# Fitting a minibinder to the helices and loops of NusB

The site on NusB, a transcription antitermination protein from Pseudomonadota, poses a mixed chemical problem. Nonpolar side chains on its helices lie close to acidic residues and a long loop, so a binder has to cover oily surface while accommodating charges and exposed backbone.

Target sequence: MTSKKVHGRHGSRWLALQGLYAWVLTNNSIPSIEQDLVASDFQFNPQTVDIMPKISFDAPYVHELIHGIAARKSTLDDLMRPHLDRPLEDLNPVEYAVLLIAIYELSERPEIPYKVVINEAILLAKQFGAQDSHKFVNGVLDKTAKALRRRELASA

Starting 90-residue minibinder: MKEILLELAEELLEEIEELKNPKLRKKIKKAIKDVKKAVKDGKAEEITKQIVNIMRQIRESGDLDEDQMEDVRSTARYIMEYAMLLAQQQ

In silico complex, binder last:
């Protein structure tokens, strides 16, 4: 159980990003988007094209991320807002969705080290964001982690 | 990337021929043609918005059985994924 959870977490964040990106762009309900785009029993195995390698993922974790983030959108927005250099509404949708995933994990998944959360967010920003998105994401998350993980940072 | 998206849009066009309501079918065909135009113009976010709206309308119509709906969902997921990748090339 534990080893399977470790395997596929990166792919789970990948798929959650896809669903959250759609949600951010359209403001359609999460159940509608999940049912139509990300749903449930389907084990997503990208077509064998050169730019989309096969991805291992954990379907329960994809579901948790999408629903957990949507349920906590207001709280997650408030957690990131003090650390933004621009209005939240001006964020690139990919940057915003990556930040939502990372800040959810920082606040709701304390067993995941903050350095792992930040590294995974940077990888997503490099893969799907604009040329400098990963630098922006890193800056916001460095500040947000200092606020949310004070005990972890003090113990290090 | 655009070539794969155009092929997927053509696949979606074939799959929605199974829609029973002819007014809905014509509306969805027009929306898919708008998707193809957005692909050609490199408007990645527009592709995503159109696909989400198309899928919601098809599902709410109840016109497709579960196997047909599953085919449409699979095609839409690939379009969405490639649209997000296209966005990063800009």
């Amino acid at each position: 159980m534990t080893s399977k959870k470790v395997h596929g977490r990166h792919g789970s964040r990948w798929l959650a990003l896809q669903g959250l990106y759609a949600w951010v762009l359209t403001n359609n309900s999460i159940p509608s988007i999940e049912q139509d785009l990300v749903a449930s029993d389907f084990q997503f195995n990208p077509q064998t094209v050169d730019i989309m390698p096969k991805i291992s993922f954990d379907a329960p974790y994809v579901h948790e991320l999408i629903h957990g983030i949507a349920a906590r959108k207001s709280t997650l927005d408030d957690l990131m807002r003090p650390h933004l250099d621009r209005p939240l509404e001006d964020l690139n949708p990919v940057e915003y969705a990556v930040l939502l995933i990372a800040i959810y994990e920082l606040s709701e998944r304390p067993e995941i080290p903050y350095k792992v959360v930040i590294n995974e967010a940077i990888l997503l920003a490099k893969q799907f964001g604009a040329q400098d998105s990963h630098k922006f994401v890193n800056g916001v998350l460095d500040k947000t982690a200092k606020a949310l993980r004070r005990r972890e940072l003090a113990s290090a | 990337m655009k070539e794969i998206l155009l092929e997927l849009a053509e696949e979606l066009l074939e799959e929605i021929e199974e829609l029973k309501n002819p007014k809905l079918r014509k509306k969805i065909k027009k929306a898919i043609k708008d998707v193809k135009k957005a692909v050609k113009d490199g408007k990645a976010e527009e592709i995503t918005k159109q696909i989400v709206n198309i899928m919601r309308q098809i599902r709410e119509s109840g016109d497709l059985d579960e196997d047909q709906m599953e085919d449409v969902r699979s095609t839409a997921r690939y379009i969405m994924e490639y649209a997000m990748l296209l966005a990063q090339q800009q």

At the outset, binder helix 3 lies against the target's Y21, A22, L25 and T26, with binder R59 forming a salt bridge to target D36. Helix 4 runs past the target's L37 and F44 to F128. All structures here are computed, and every effect on binding is inferred from those models, not measured. Each step is made on the best design so far and compared with it.

## Helix 3 and the two ends of helix 4

Step 1 combines T48V and D71K and is predicted to be beneficial. Binder V48 covers the same target residues as the threonine did, Y21, A22 and L25. Replacing a hydroxyl with a methyl plausibly suits this largely nonpolar patch. Position 71 has no steady target contact before or after, though the edit makes the binder more positive. Binder helix 1 also picks up contacts with the target's T48 and V49. Neither edit can be credited alone, and both carry forward.

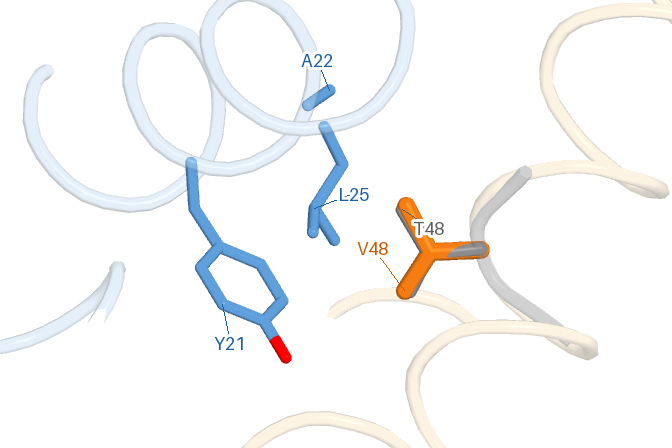
T48V beside target Y21, A22 and L25, with the old side chain gray, the new one orange and target residues blue. Each close-up shows one of several predicted models, with close polar atoms joined by dashes; only those that persist from model to model count as bonds in the text.

Step 2, V52D with R56S, is predicted to be strongly deleterious. Binder V52 rests on the target's T26, N28 and L37, while R56 only grazes N28, S32 and D36. The variant cannot be placed confidently on the target. Burying a carboxylate where valine sat may be costly, as may removing a positive charge near target D36. The pair is dropped.

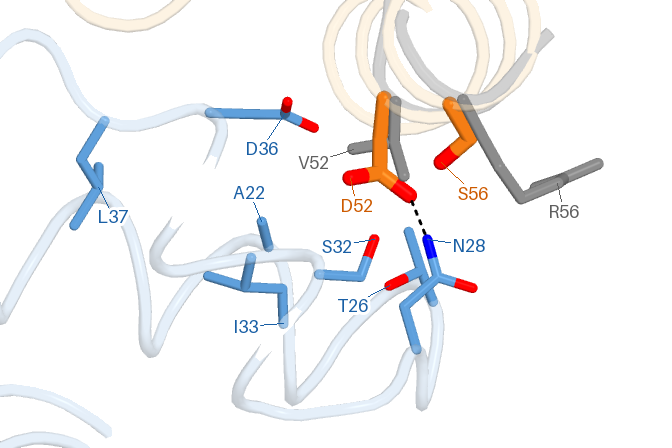
V52D and R56S near target T26, N28, S32, D36 and L37.

In step 3, E70K and Q88N together have a beneficial predicted effect. Binder E70 has no steady contact, whereas K70 lies against the target's D41 and F44, where a positive side chain should be more welcome. Binder Q88 hydrogen-bonds to the backbone of target K126 and Q127. The shorter N88 bonds instead to N92 and the F128 backbone, and fits against G129 and A130. Either change could contribute, and both are kept.

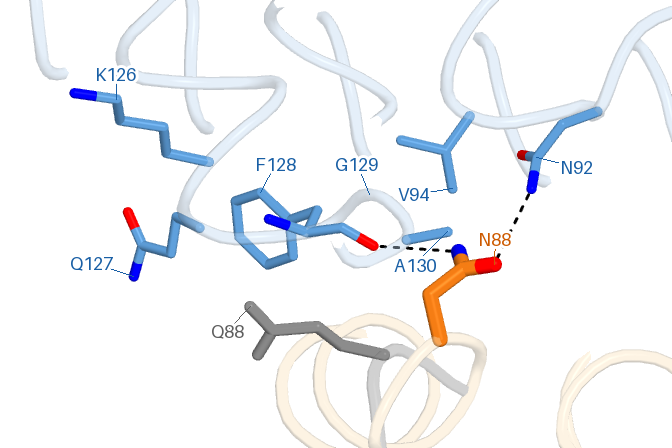
Q88N among target N92, K126, Q127, F128, G129 and A130.

Step 4 pairs V52E with R73Q, and the prediction is strongly deleterious. Binder V52 had contacted target T26 and N28, and R73 had lain against D36, but no reliable complex emerges after the edits. As in step 2, an acid enters position 52 while an arginine near D36 disappears, so the same two explanations remain entangled. Neither edit stays.

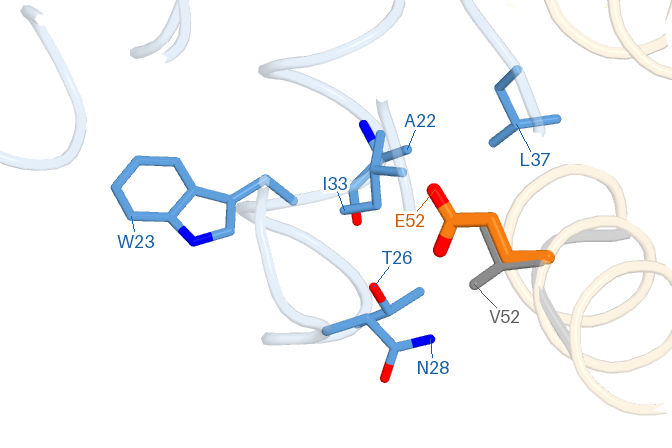
V52E, with the variant laid onto the earlier design's pose, near target A22, T26, N28 and L37.

## Helix 4 along the target's loops

Step 5, Y78L plus M80V, is predicted to be neutral. Binder Y78 hydrogen-bonds to target N45 and touches P46 and V49; leucine, with no hydroxyl, contacts target M52 instead. At binder position 80, valine retains the methionine's contact with L37 but no longer reaches A22. The smaller side chains seem tolerated together, but the best design so far is unchanged.

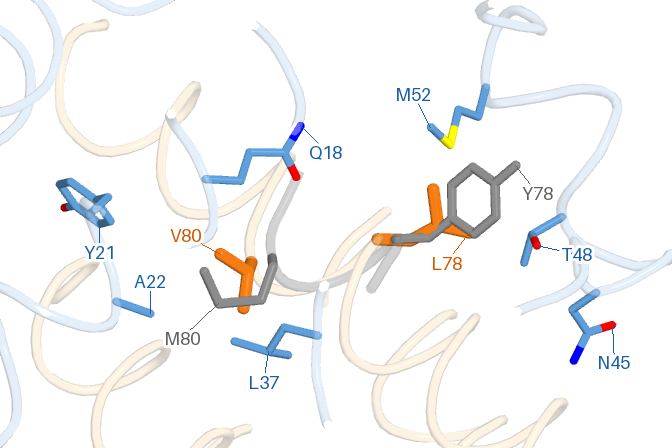
Y78L and M80V with target A22, L37, N45 and M52.

Step 6 introduces K70L and L85V, a combination predicted to be deleterious. Binder K70 lies on the target's D41 and F44, while leucine merely brushes A39 and S40. Binder position 85 stays on F128 with either side chain, and Y78 loses its bond to target N45. Losing the positive charge beside D41 is a plausible cause, though the valine may contribute. Both edits are discarded.

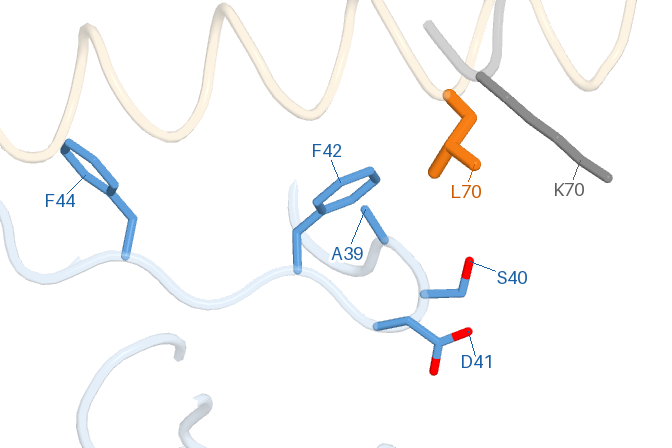
K70L beside target A39, S40, D41 and F44.

For step 7, V48F with Y78N, the predicted effect is deleterious. Binder F48 meets the same target Y21, A22 and L25 as valine, so its extra bulk finds no new partner. Binder N78 gives up tyrosine's bond to N45 and its packing on P46 and V49, and only skims the loop. Leucine also lacked those contacts in the neutral step 5, so their loss alone is an incomplete explanation. The pair is set aside.

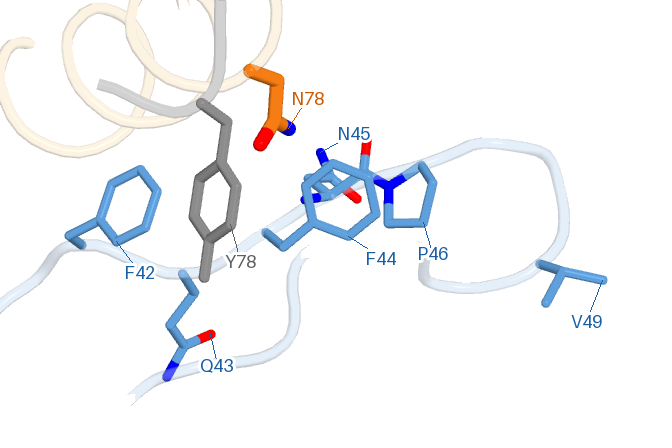
Y78N along target F42, Q43, N45, P46 and V49.

Step 8 makes Y82V and N88T and is predicted to be deleterious. Binder position 82 hardly touches the target in either form. Binder T88 sits on target F128 but lacks asparagine's hydrogen bonds to N92 and the F128 backbone, as well as its fit against G129 and A130. The lost amide is the likelier cause, although it is not isolated. Neither edit is retained.

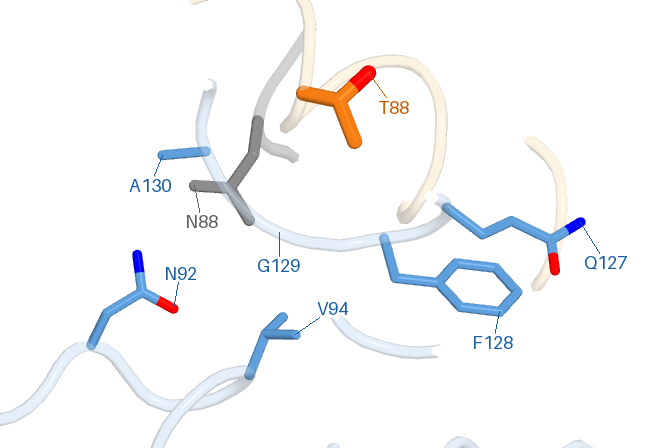
N88T near target N92, F128, G129 and A130.

## Nonpolar packing and the surroundings of target D36

Step 9, E7V with V52I, is predicted to be strongly deleterious. Binder E7 scarcely reaches target T48, and V7 has no steady partner. Binder I52 keeps valine's contacts with T26 and N28 and adds A22 and L37, while helix 1 loosens from the target's Q47. The contacts do not explain so large a penalty. Position 52 may have little spare room, or V7 may disturb helix 1. The edits are dropped.

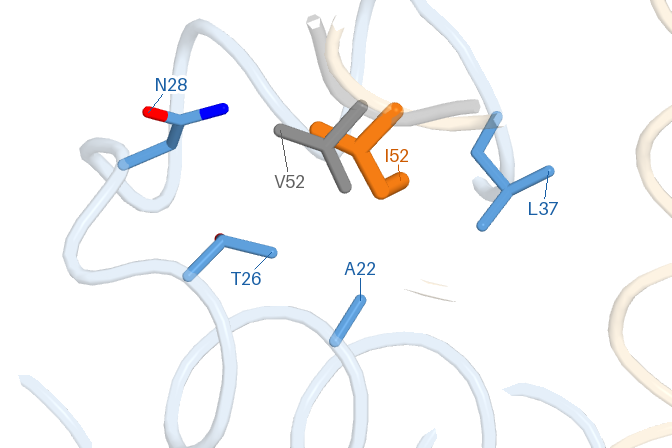
V52I among target A22, T26, N28 and L37.

A neutral outcome is predicted for step 10, N53T with L85M. Binder N53 only grazes target N28, and threonine makes no steady contact. Methionine at binder position 85 leans on F128 just as leucine does. With so little changing at the interface, the best design so far stands.

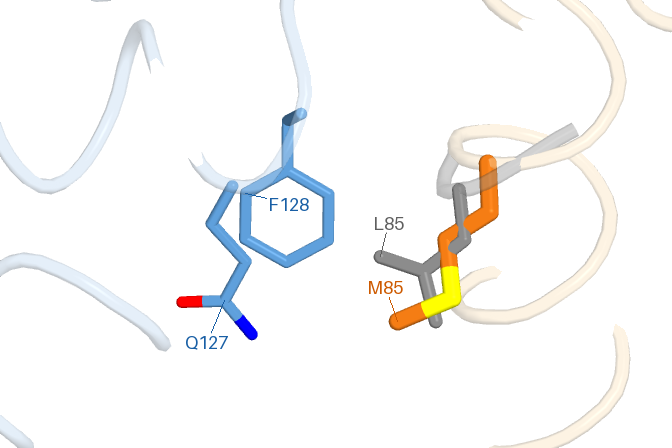
L85M next to target Q127 and F128.

Step 11 applies R73Q and R77Y, with a strongly deleterious predicted effect. Binder R73 and R77 had rested on the target's D36 and F42, respectively; without them, the binder has no well-defined position on the target. Two positive charges leave a face that looks toward acidic residues, which may explain the result. R73Q also appears in step 4, but never alone. Both arginines stay.

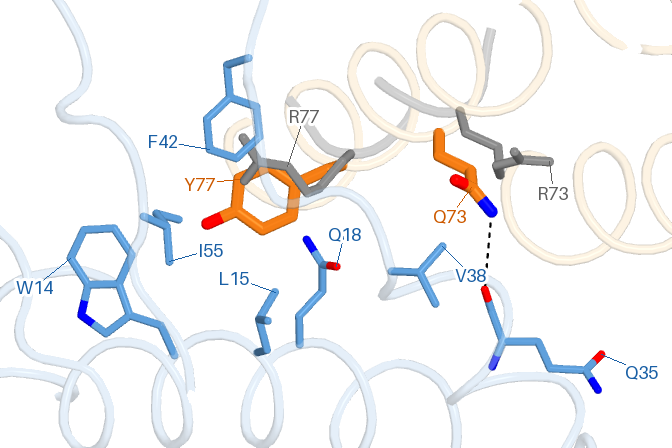
R77Y and R73Q near target W14, L15, Q18, Q35 and F42.

In step 12, M55R and R56D are predicted to be strongly deleterious. Binder R55 keeps methionine's contact with target D36 and adds a salt bridge, as does R73. Binder D56 hydrogen-bonds to N28, which R56 barely reached. These apparent gains do not account for the outcome. An acid placed near D36, the cost of burying arginine, or helix 1's lost contacts with target P46 and Q47 could outweigh them. The pair is not kept.

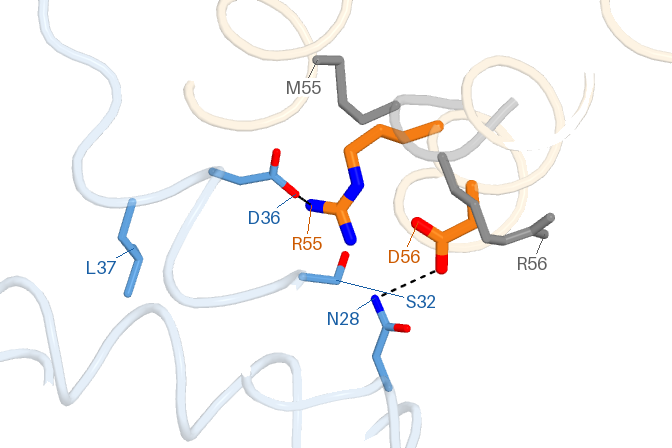
M55R and R56D beside target N28, S32, D36 and L37.

## The binder's core and the target's helical face

Step 13 joins A38L to M80V and is predicted to be beneficial. Binder position 38, in helix 2, has no steady target contact as either residue. Binder V80 again keeps L37 and gives up A22, while V52 gains contact with target I33 and R77 with L15. Since M80V was part of the neutral step 5, the difference may come from L38 acting within the binder, or from retaining Y78. Both edits carry forward.

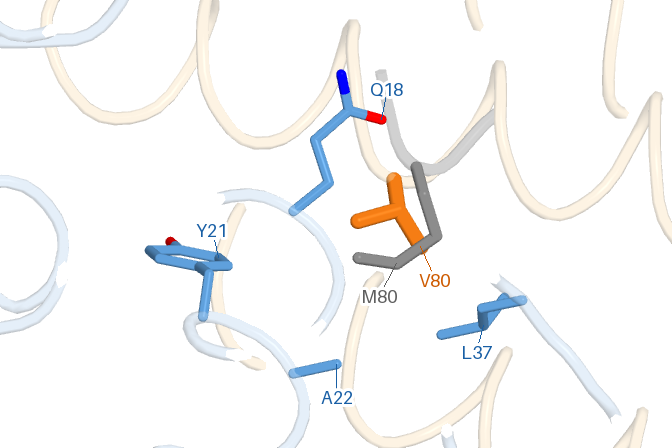
M80V with target Q18, Y21, A22 and L37.

Step 14, M84I with L85K, comes out neutral in the prediction. Binder I84 loses methionine's reach to target L17 but holds Q18, Y21 and F128. Binder K85 still lies on F128, presumably through the hydrocarbon part of its side chain. The best design so far keeps M84 and L85.

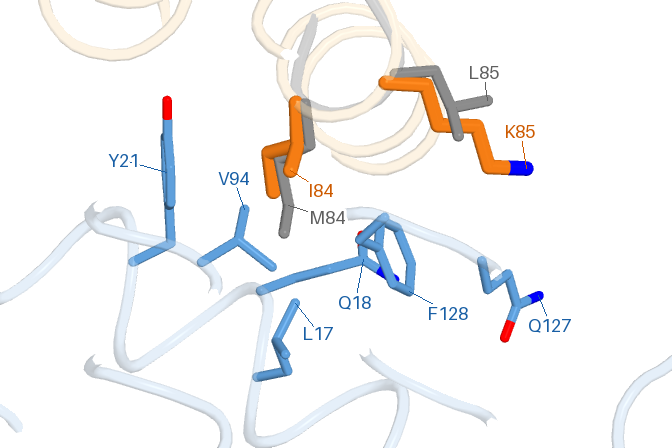
M84I and L85K near target L17, Q18, Y21 and F128.

Step 15 brings in E45D and M55E, predicted to be strongly deleterious. Binder E45 had touched target L25 and M55 had covered D36, but the variant yields no trustworthy pose. Glutamate at 55 would face a like charge, and the shorter D45 may not reach L25. With step 12, this hints that position 55 is best left uncharged, though neither step isolates it. Both edits are abandoned.

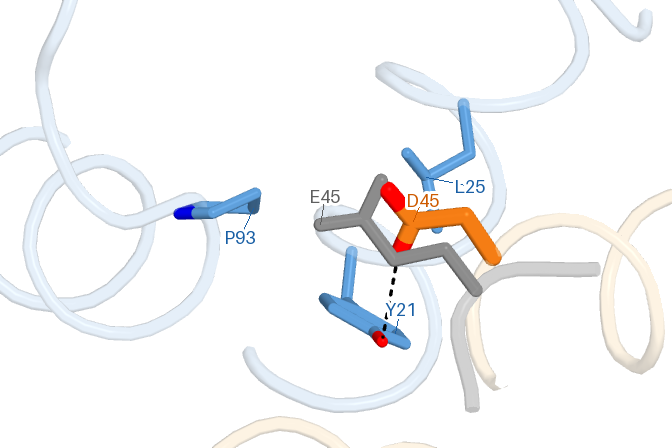
E45D near target Y21, L25 and P93.

The edits of step 16, A76G and M84I, are predicted to be neutral. Binder position 76 barely meets target L37 as alanine or glycine. Binder I84 again retains Q18, Y21 and F128 without L17, and V52 slips off I33. This second neutral result suggests that reaching L17 is dispensable. Neither edit is adopted.

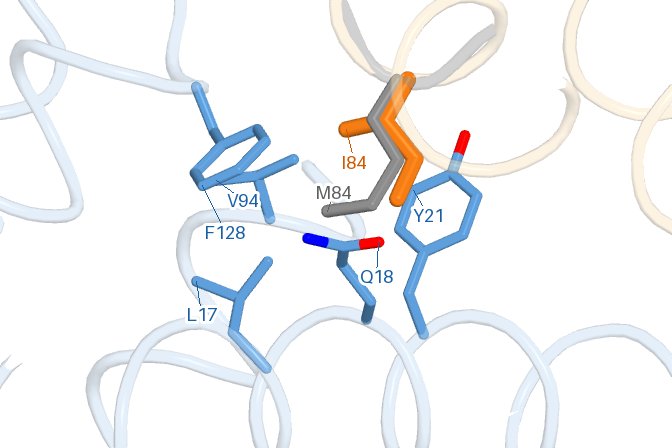
M84I among target L17, Q18, Y21 and F128.

## The target's N45 loop and L37 patch

For step 17, E7K and Y78Q, the prediction is neutral. Binder E7 has a backbone hydrogen bond with target T48, whereas K7 has no steady contact. Binder Q78 trades tyrosine's contacts with N45 and P46 for a bond to T48, and E11 now bonds to N45. The loop appears to accept alternative polar partners. The best design so far remains in place.

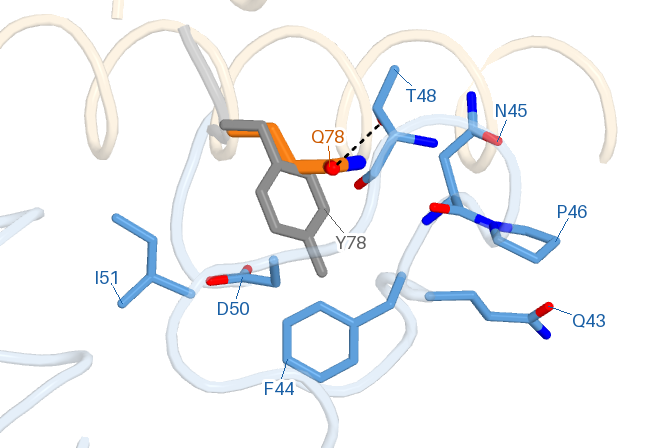
Y78Q beside target N45, P46 and T48.

Step 18, V80F with A87L, is predicted to be deleterious. Binder F80 extends valine's contact with L37 to the target's Q18 and A22, while L87 loses alanine's faint touch on Y21. Binder K49 and V52 come away from target T26 and I33, respectively. A rigid ring may prop the surfaces apart where valine or flexible methionine fits, though L87 could share the blame. The pair is discarded.

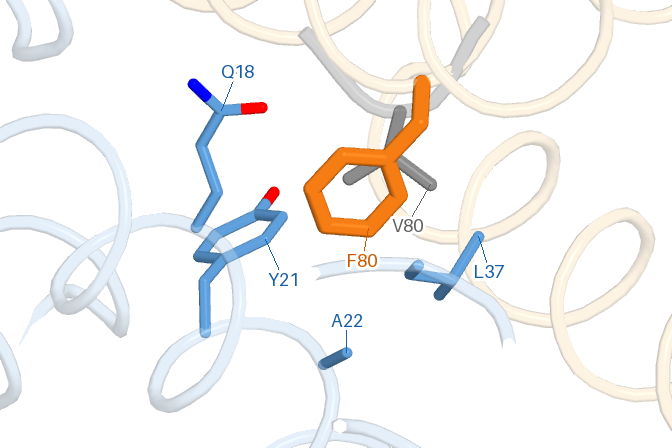
V80F against target Q18, A22 and L37.

## What the site asks of a binder

The best design overall is the one from step 13, carrying A38L, T48V, E70K, D71K, M80V and Q88N. It is predicted to bind far better than the start, with a confidently modelled interface.

Final sequence: MKEILLELAEELLEEIEELKNPKLRKKIKKAIKDVKKLVKDGKAEEIVKQIVNIMRQIRESGDLDEDQMKKVRSTARYIVEYAMLLANQQ

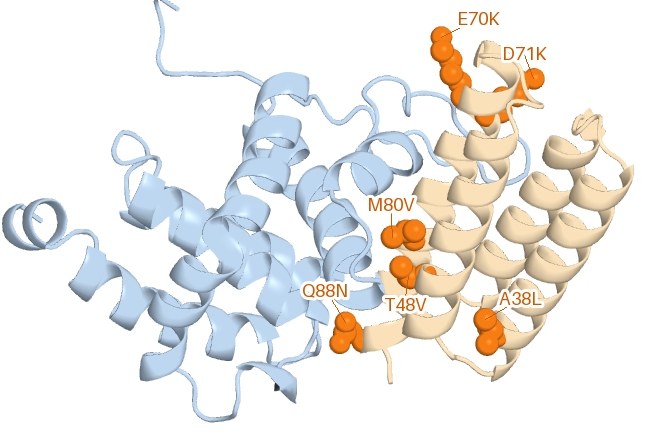
The final complex, with the target pale blue, the binder pale orange and side chains that differ from the start as orange spheres.

Because edits came in pairs, the preferences at single positions are inferences. The predictions favor compact nonpolar side chains against the target's helices: binder V48 on Y21, A22 and L25, V52 on T26, N28 and I33, and V80 on L37. Methionine or isoleucine serves at binder position 84, against Y21 and F128.

Around the target's D36 and D41, they favor a positive binder face that includes R59, K70 and R73, with uncharged M55 on D36 and R77 reaching L15, Q18 and F42. At the end of helix 4, binder N88 supplies a short amide for target N92 and the F128 backbone. Binder E11, S74 and Y78 hydrogen-bond to the target loop from F44 to T48. There is some latitude at binder position 78, where leucine and glutamine appear in neutral steps, and at 85, where methionine and lysine do.

The predictions argue against acids at binder positions 52, 55 and 56, against removing the arginines near the acidic patch, and against aromatic bulk at 48 or 80. Even isoleucine at 52 is suspect. Added contacts or salt bridges do not by themselves make a better modelled interface on this target.